The starting design was a helical minibinder of 76 residues, modelled with its fourth helix lying across a transcriptional regulator of the HxlR family from Actinomycetes.

Target sequence: MTTSETPLTTSLTCDGSLDRAFHFLGKRWNGVILASLFDGPATFSNLSRGVTGISDSMLSDRLGELGRAGLVKRTVAEGPPVMVVYELSPSGQALLPALQELAKWASANLTSEACSQAPRGTC

Starting design: GLSYFARAVRLLQETDDWEGAVAYLRRAARAMTRREMREQKRLEKKVPPGQRERFRRAFYRALIEAWRERRARRAA

Modelled complex:
Amino acid sequence: MTTSETPLTTSLTCDGSLDRAFHFLGKRWNGVILASLFDGPATFSNLSRGVTGISDSMLSDRLGELGRAGLVKRTVAEGPPVMVVYELSPSGQALLPALQELAKWASANLTSEACSQAPRGTC
Amino acid sequence: GLSYFARAVRLLQETDDWEGAVAYLRRAARAMTRREMREQKRLEKKVPPGQRERFRRAFYRALIEAWRERRARRAA
Repeated sequence: MTTSETPLTTSLTCDGSLDRAFHFLGKRWNGVILASLFDGPATFSNLSRGVTGISDSMLSDRLGELGRAGLVKRTVAEGPPVMVVYELSPSGQALLPALQELAKWASANLTSEACSQAPRGTC
Repeated sequence: GLSYFARAVRLLQETDDWEGAVAYLRRAARAMTRREMREQKRLEKKVPPGQRERFRRAFYRALIEAWRERRARRAA
């Protein structure tokens, strides 16, 4: 009788960090909005047109949530022209490598039908 | 002559020179006037359809960059 369970598997399930990560990423639109901002700052209309299928009210709610989570910064650029600008904070930028590795894994291991359902900003 | 925005559109139509077009978009953003804003709305439809969103995003990025540069100069 050996308790030869790998430390990595135990660590991933015991500290709850992976669970929090997937809870966050599992909310509709979070991954796609962040992916759209990896290209750089954007206005609300840039995001509304770039994130296919999202309503303006849902985009506003999500940007508010992402702002409160410290992942997205909102700045009023005085102009000209006056613009409300969204961009990733350092914490939001830090997610990029993890998403890139996940996309690589999905591309290699999931069907093309599954890939076509992936967030558009990552395919 | 042509506005900087119009030069950016022309480069994409004639040569597909993305970097050159972005350079003109940065100049348009730094010289942002009511003329350049009217030109942006009028000429956006002449950008090839597959590049319109990318072009719009690049222009707004240039606008943000120009705004940050002006703020940095005032703070210095």

All structures and outcomes described here were computed predictions, with no experiment to confirm them.

Early in that helix, the binder's Arg57 and Arg61 hydrogen-bonded to the target's backbone between Ser36 and Gly40, where a helix gave way to a loop. In the middle, the binder's Tyr60, Leu63 and Ile64 gathered around the target's Met83. Farther along, the binder's Trp67 and Arg68 met the target's strands, while Met37, from its third helix, rested on the target's Pro81. Each trial altered the best design so far, called the template, and was judged against it.

The first trial was Arg61Leu, at an arginine that had hydrogen-bonded to the backbone of the target's Asp39. Taken on its own, the substitution appeared to disfavor predicted binding, and it was dropped. The variant could not be placed reliably on the target, so there were no new contacts to read. A branched, nonpolar side chain may have been a poor neighbour for the acidic Asp39.

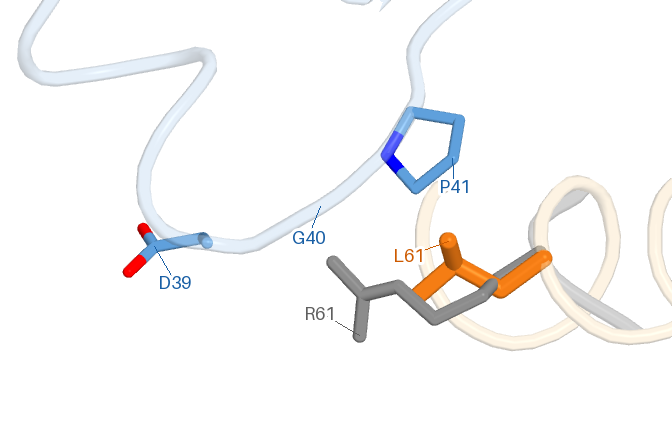
Arg61Leu beside the target's Asp39, Gly40 and Pro41, with the old side chain in gray, the new one in orange and target residues in blue. Throughout, dashed lines are the polar contacts of just the one model drawn; the description keeps to bonds found in a majority of the models.

The second trial, Arg68Gln, replaced an arginine that had formed a salt bridge with the target's Glu87. It seemed to leave predicted affinity intact, and the template stayed as it was. Gln68 made no lasting contact with the target, and contacts shifted around the binder's Arg57 and Tyr60. The salt bridge was probably worth little, as often happens when water competes for both charges.

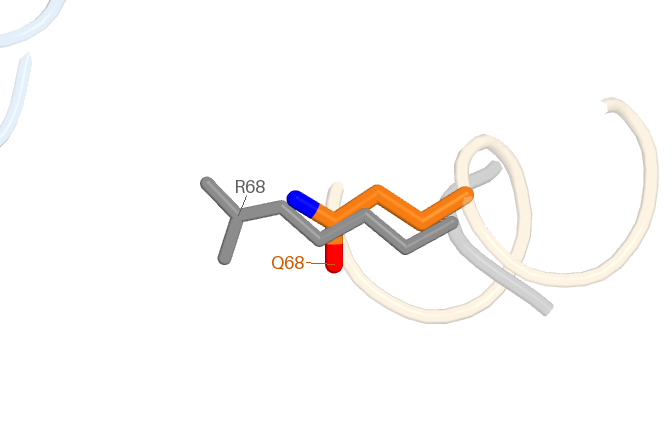
Arg68Gln, with the old binder laid onto the new pose and no target residue near enough to draw.

The third trial combined Arg57Asn and Ile64Lys. Arg57 had bonded to the backbone of the target's Ser36 and Gly40 and leaned on Ala42 and Asn46, while Ile64 had sat against the target's Pro41, Met83 and Val85. The effect of the pair on predicted binding was detrimental, and neither was kept. No dependable binding pose emerged. Asparagine may have been too short to reach the backbone, and lysine would have brought a charge to a nonpolar patch, but the two effects could not be separated.

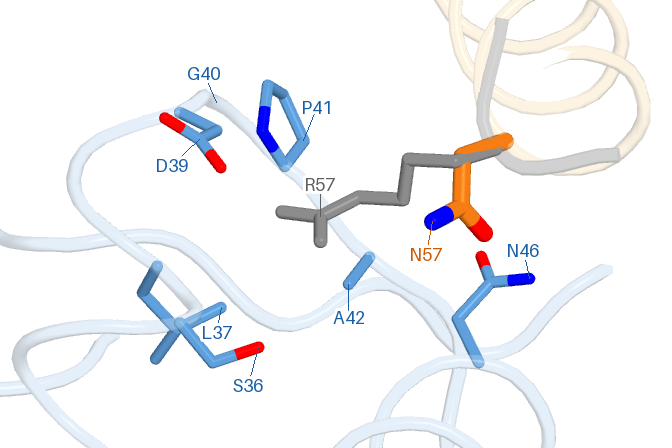
Arg57Asn, with the variant laid onto the earlier design's pose, near the target's Ser36, Gly40, Ala42 and Asn46.

The fourth trial was Tyr60Thr, where the tyrosine had lain against the target's Thr43, Asn46 and Met83. Predicted binding improved, and the variant became the template. Thr60 traded that packing for a hydrogen bond to the target's Asn46. A compact side chain with its hydroxyl close to the helix plausibly fitted this spot more comfortably than a long aromatic one.

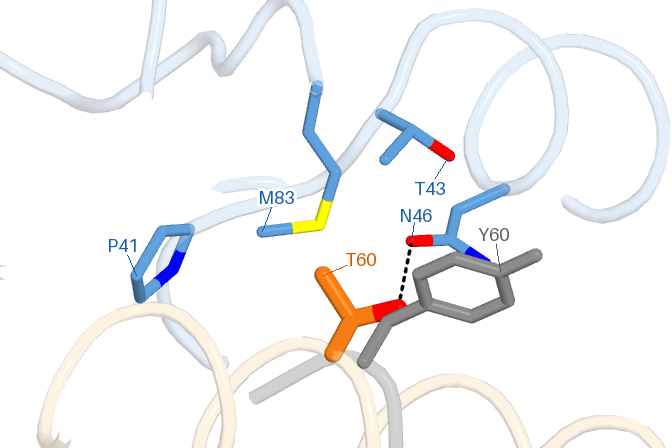
Tyr60Thr with the target's Pro41, Thr43, Asn46 and Met83.

The fifth trial paired Leu63Phe with Ile64Leu. In the template, Leu63 had touched the target's Pro81 and Met83, and Ile64 the target's Pro41 and Val85. The variant was predicted to bind far more avidly than the template, and both substitutions were carried forward. Phe63 kept the old partners and added the target's Ala77, while Leu64 met the same residues as the isoleucine. The binder's Thr60 gained contact with the target's Ala42 and Val85, and its Arg61 with Pro41, although its Arg70 lost a hydrogen bond to the backbone of the target's Gly79. The pair seemed to seat the helix more snugly, but neither substitution could be credited alone.

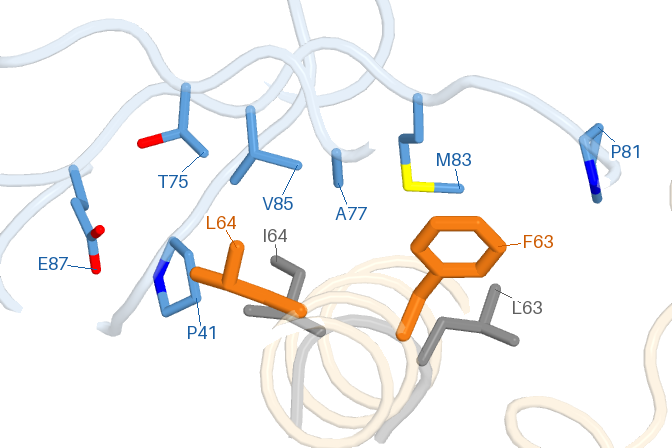
Leu63Phe and Ile64Leu among the target's Pro41, Ala77, Pro81, Met83 and Val85.

The sixth trial, Arg61Lys, changed an arginine that now touched the target's Pro41 as well as bonding to the Asp39 backbone. By itself, the substitution appeared neutral for predicted binding, and the template kept arginine. Lys61 stayed against Pro41 without the hydrogen bond. Read beside the leucine result on an earlier template, this suggested that a long, positively charged side chain mattered more than that particular bond.

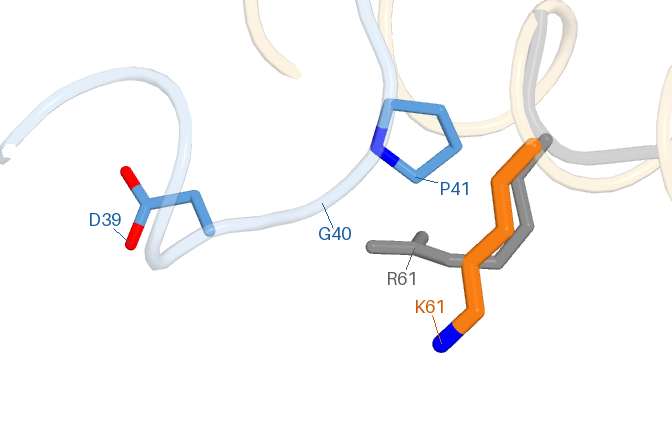
Arg61Lys next to the target's Asp39, Gly40 and Pro41.

The seventh trial was Arg68Met. The arginine had paired with the target's Glu87 but also lay near the target's positively charged Lys73. The substitution seemed to leave computed affinity much as it was, and it was not adopted. Met68 found no stable partner. Removing the charge may have cancelled an attraction and a repulsion together, consistent with the neutral glutamine result.

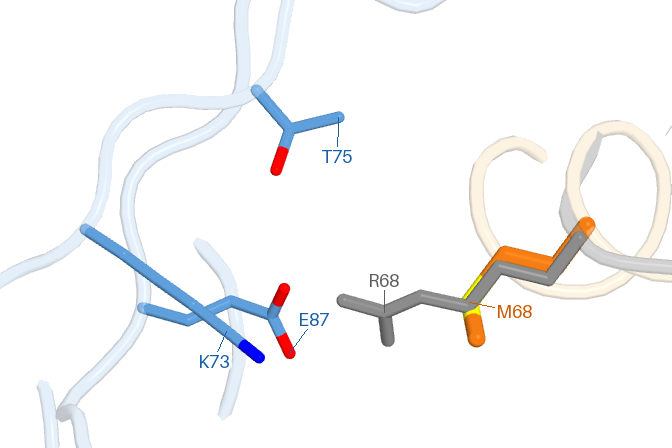
Arg68Met with the target's Lys73, Thr75 and Glu87.

The eighth trial, Trp67Gln, replaced a tryptophan that had covered the target's Thr75, Ala77 and Glu78 and hydrogen-bonded to the Glu78 backbone. Its effect on modelled binding was detrimental, so tryptophan stayed. Gln67 touched only Ala77, and the binder's Leu64 lost contact with the target's Val85. Glutamine can donate a hydrogen bond too, but it probably could not replace the broad face of the indole ring on the strand.

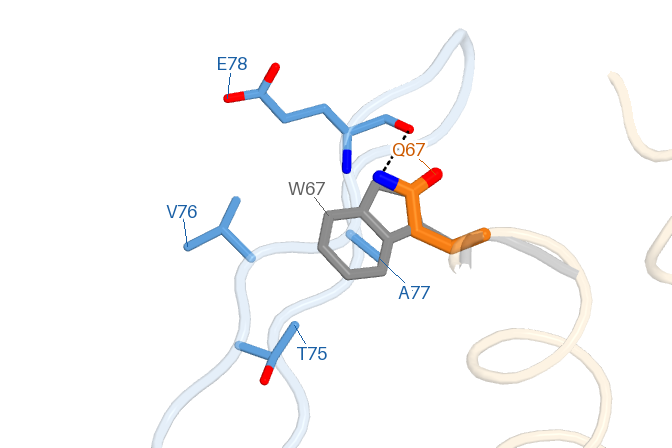
Trp67Gln beside the target's Thr75, Val76, Ala77 and Glu78.

The ninth trial was Phe63Met, at a ring that had rested on the target's Ala77, Pro81 and Met83. Predicted binding held, and the template retained phenylalanine. Met63 reached Pro81 and Met83 but not Ala77. A flexible nonpolar side chain apparently served about as well, which argued against the Ala77 contact as the main source of the fifth trial's gain.

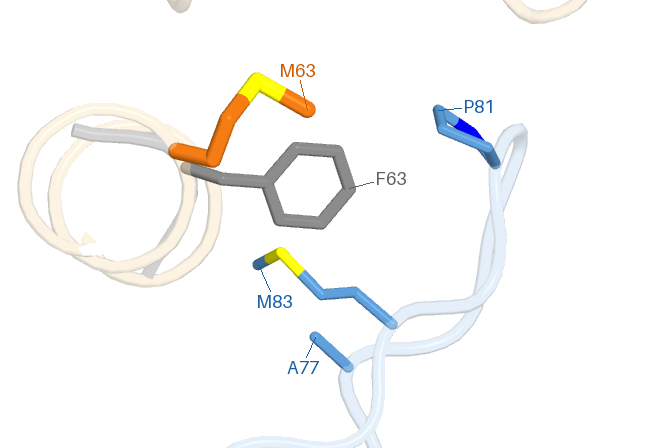
Phe63Met with the target's Ala77, Pro81 and Met83.

The tenth trial, Gln40Tyr, altered a residue in the binder's third helix that had no persistent contact with the target. The variant was expected to bind more avidly than the template, and it took the template's place. Tyr40 made no persistent contact either, but the binder's Arg34 now lay against the target's Pro80. The tyrosine may have adjusted how the third helix sat, though the contacts offered no direct explanation.

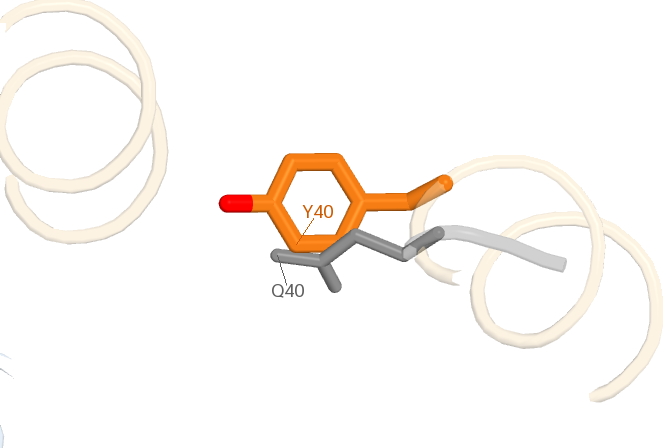
Gln40Tyr on the binder, with no target residue close enough to be drawn.

The eleventh trial was Arg68Phe, again at the arginine that bridged to the target's Glu87 near Lys73. Taken alone, it appeared to disfavor predicted binding, and it was set aside. Phe68 only grazed the target's Thr75. Since glutamine and methionine had given up the salt bridge without evident cost, the likelier trouble was a rigid, bulky ring with little to settle against.

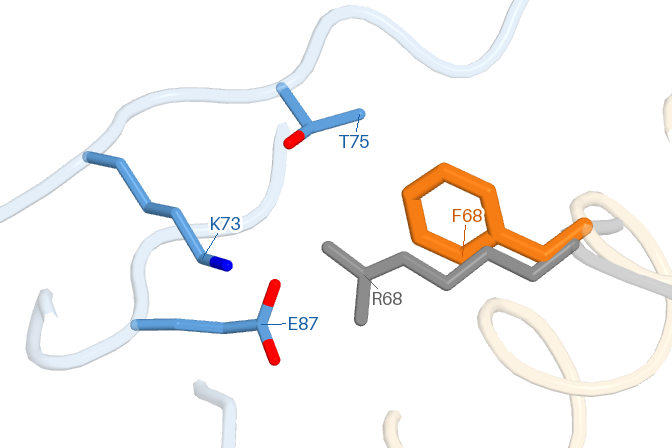
Arg68Phe near the target's Lys73, Thr75 and Glu87.

The twelfth trial, Glu53Arg, reversed the charge of a residue that had leaned on the target's Arg49. It seemed to leave predicted affinity intact, and the template was unchanged. Arg53 lay against the target's Gly50 instead, while the binder's Glu44 formed a salt bridge with Arg49. That new pairing may have offset any cost of the reversal.

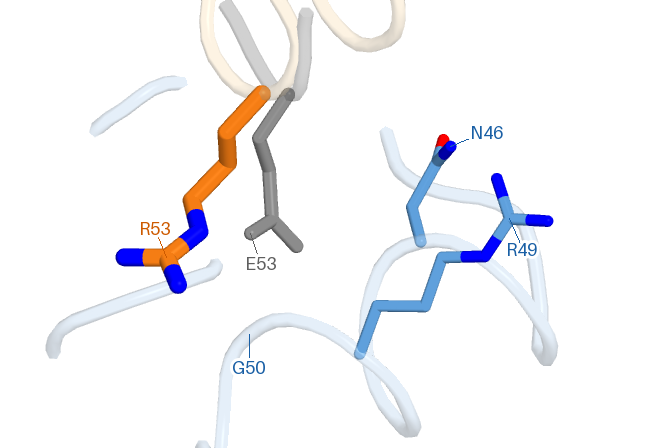
Glu53Arg with the target's Asn46, Arg49 and Gly50.

The thirteenth trial repeated Trp67Gln on the template that now carried Tyr40. Here the tryptophan had lain on the target's Thr75 and Ala77 and bonded to the Glu78 backbone. The effect on predicted binding was again unfavorable, and the substitution was discarded. Gln67 touched Ala77 and Glu78 without the hydrogen bond, and the binder's Arg34 and Leu64 lost the target's Pro80 and Val85, respectively. Because the Val85 contact vanished both times, the tryptophan probably helped seat its neighbour as well.

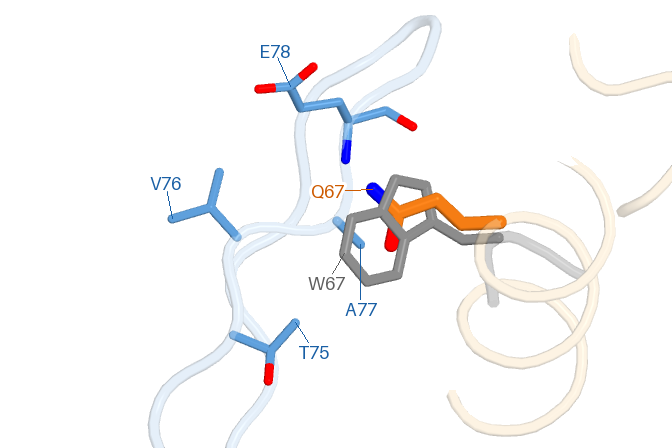
Trp67Gln alongside the target's Thr75, Val76, Ala77 and Glu78.

The fourteenth trial, Thr60Tyr, restored the starting residue. The threonine had nestled against the target's Pro41, Ala42 and Val85 and hydrogen-bonded to Asn46. Predicted binding worsened greatly, and threonine remained. Tyr60 spread over the target's Pro41, Ala42, Thr43, Asn46 and Met83 but lacked the hydrogen bond. Among other shifts, the binder's Arg57 lost its bond to the Pro41 backbone and its contact with Asn46. The ring probably crowded the site and disturbed its neighbours, so a wider spread of contacts did not mean a better fit.

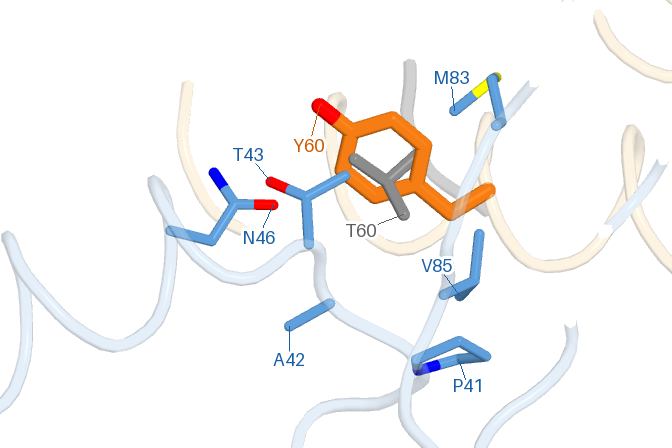
Thr60Tyr among the target's Pro41, Ala42, Thr43, Asn46, Met83 and Val85.

The fifteenth trial combined Met32Glu and Arg57Val. Met32, in a binder loop, had touched the target's Pro81. Arg57 had bonded to the target's backbone at Ser36, Gly40 and Pro41 and to the Ser36 side chain, while resting on Ala42 and Asn46. The variant was predicted to bind far less avidly than the template and was not kept. Its placement was too uncertain to yield contacts. Valine's side chain could supply none of the arginine's hydrogen bonds, a plausible cause, though the new charge at binder position 32 may also have contributed.

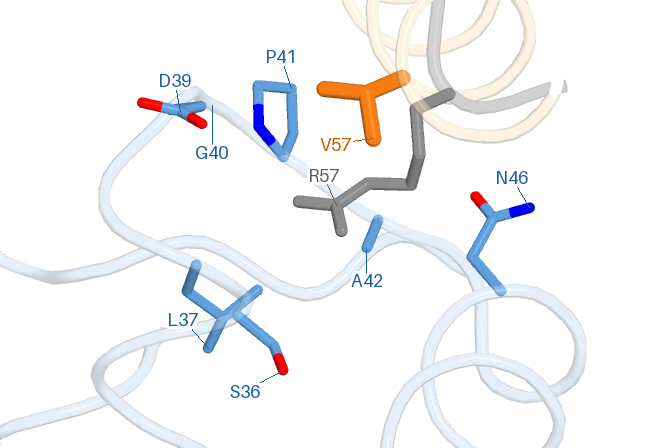
Arg57Val with the target's Ser36, Gly40, Pro41, Ala42 and Asn46.

The sixteenth trial was Leu64Gln, where the leucine had sat against the target's Pro41, Val85 and Glu87. On its own, the substitution appeared to weaken predicted binding, so leucine stayed. Gln64 still touched Pro41 and Val85 and formed a hydrogen bond to Glu87, but the binder's Trp67 lost its bond to the target's Glu78 backbone. The new bond probably did not repay that loss and the cost of drawing an amide out of water onto a largely nonpolar patch.

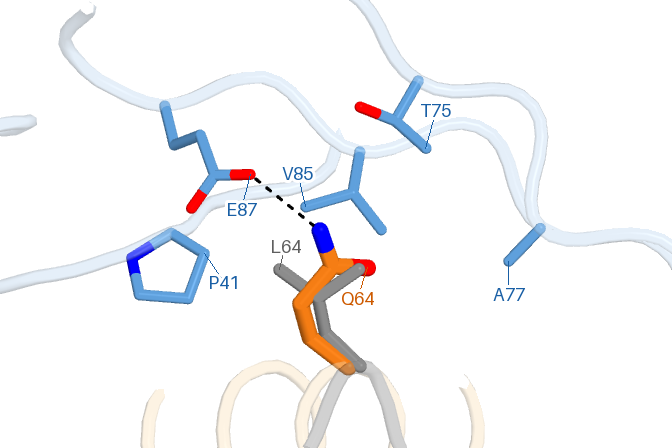
Leu64Gln near the target's Pro41, Thr75, Ala77, Val85 and Glu87.

The seventeenth trial joined Arg57Thr with Leu64Asp. Arg57 had hydrogen-bonded to the target's Ser36, Gly40 and Pro41, and Leu64 had met the target's Pro41, Val85 and Glu87. Together they seemed to diminish predicted affinity sharply, and neither was adopted. The binder moved to a different pose, with Thr57 just brushing the target's Pro81, and Asp64 hydrogen-bonding to the target's Asn46 and forming a salt bridge with Arg49. The original seat had presumably become unfavorable, through either substitution or both.

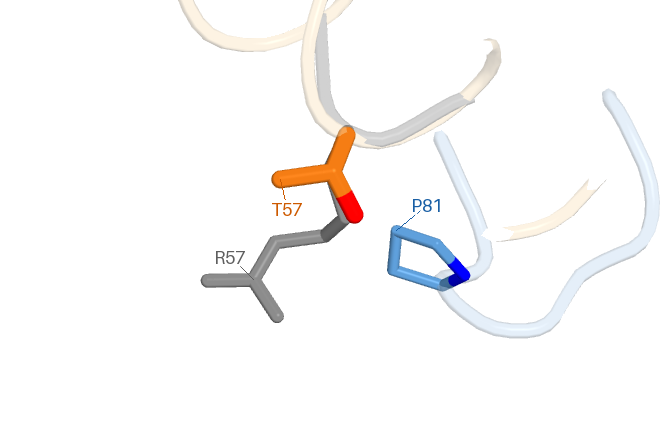
Arg57Thr near the target's Pro81, with the old binder laid onto the new pose.

The best design overall was the template from the tenth trial, carrying Gln40Tyr, Tyr60Thr, Leu63Phe and Ile64Leu. It was predicted to bind far better than the starting design, and its interface was modelled with confidence.

Final design: GLSYFARAVRLLQETDDWEGAVAYLRRAARAMTRREMREYKRLEKKVPPGQRERFRRAFTRAFLEAWRERRARRAA

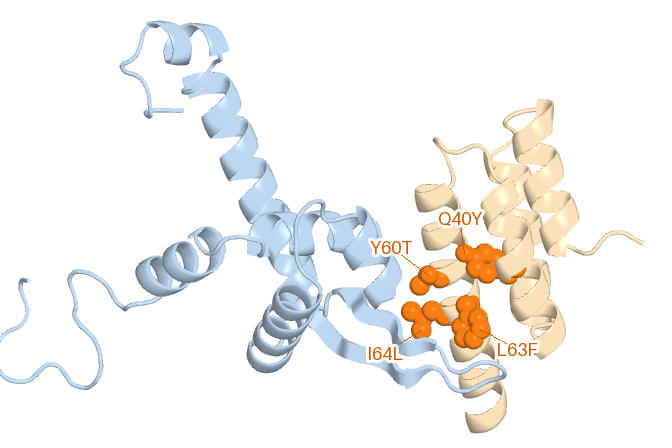
The whole final complex, with the target in pale blue, the binder in pale orange and the side chains that differ from the start as orange spheres.

For this target, the predictions favored an interface carried by binder positions 57, 60, 61, 63, 64 and 67 along one helix. At its polar end, they favored arginine at 57 to reach the target's backbone, although that residue was never changed alone, and arginine or lysine at 61 near the target's Asp39. Between them, they preferred a compact threonine at 60, bonded to the target's Asn46. Over the target's strands and prolines, they favored nonpolar side chains: phenylalanine or methionine at 63, leucine at 64 and tryptophan at 67. Tyrosine at binder position 40 helped for reasons that remained unclear, while position 53 tolerated a charge reversal and position 68 a flexible neutral residue. The choices to avoid were tyrosine at 60, leucine at 61, glutamine at 64 or 67, phenylalanine at 68 and, on the weaker evidence of paired substitutions, a short side chain at 57 or a charge at 64.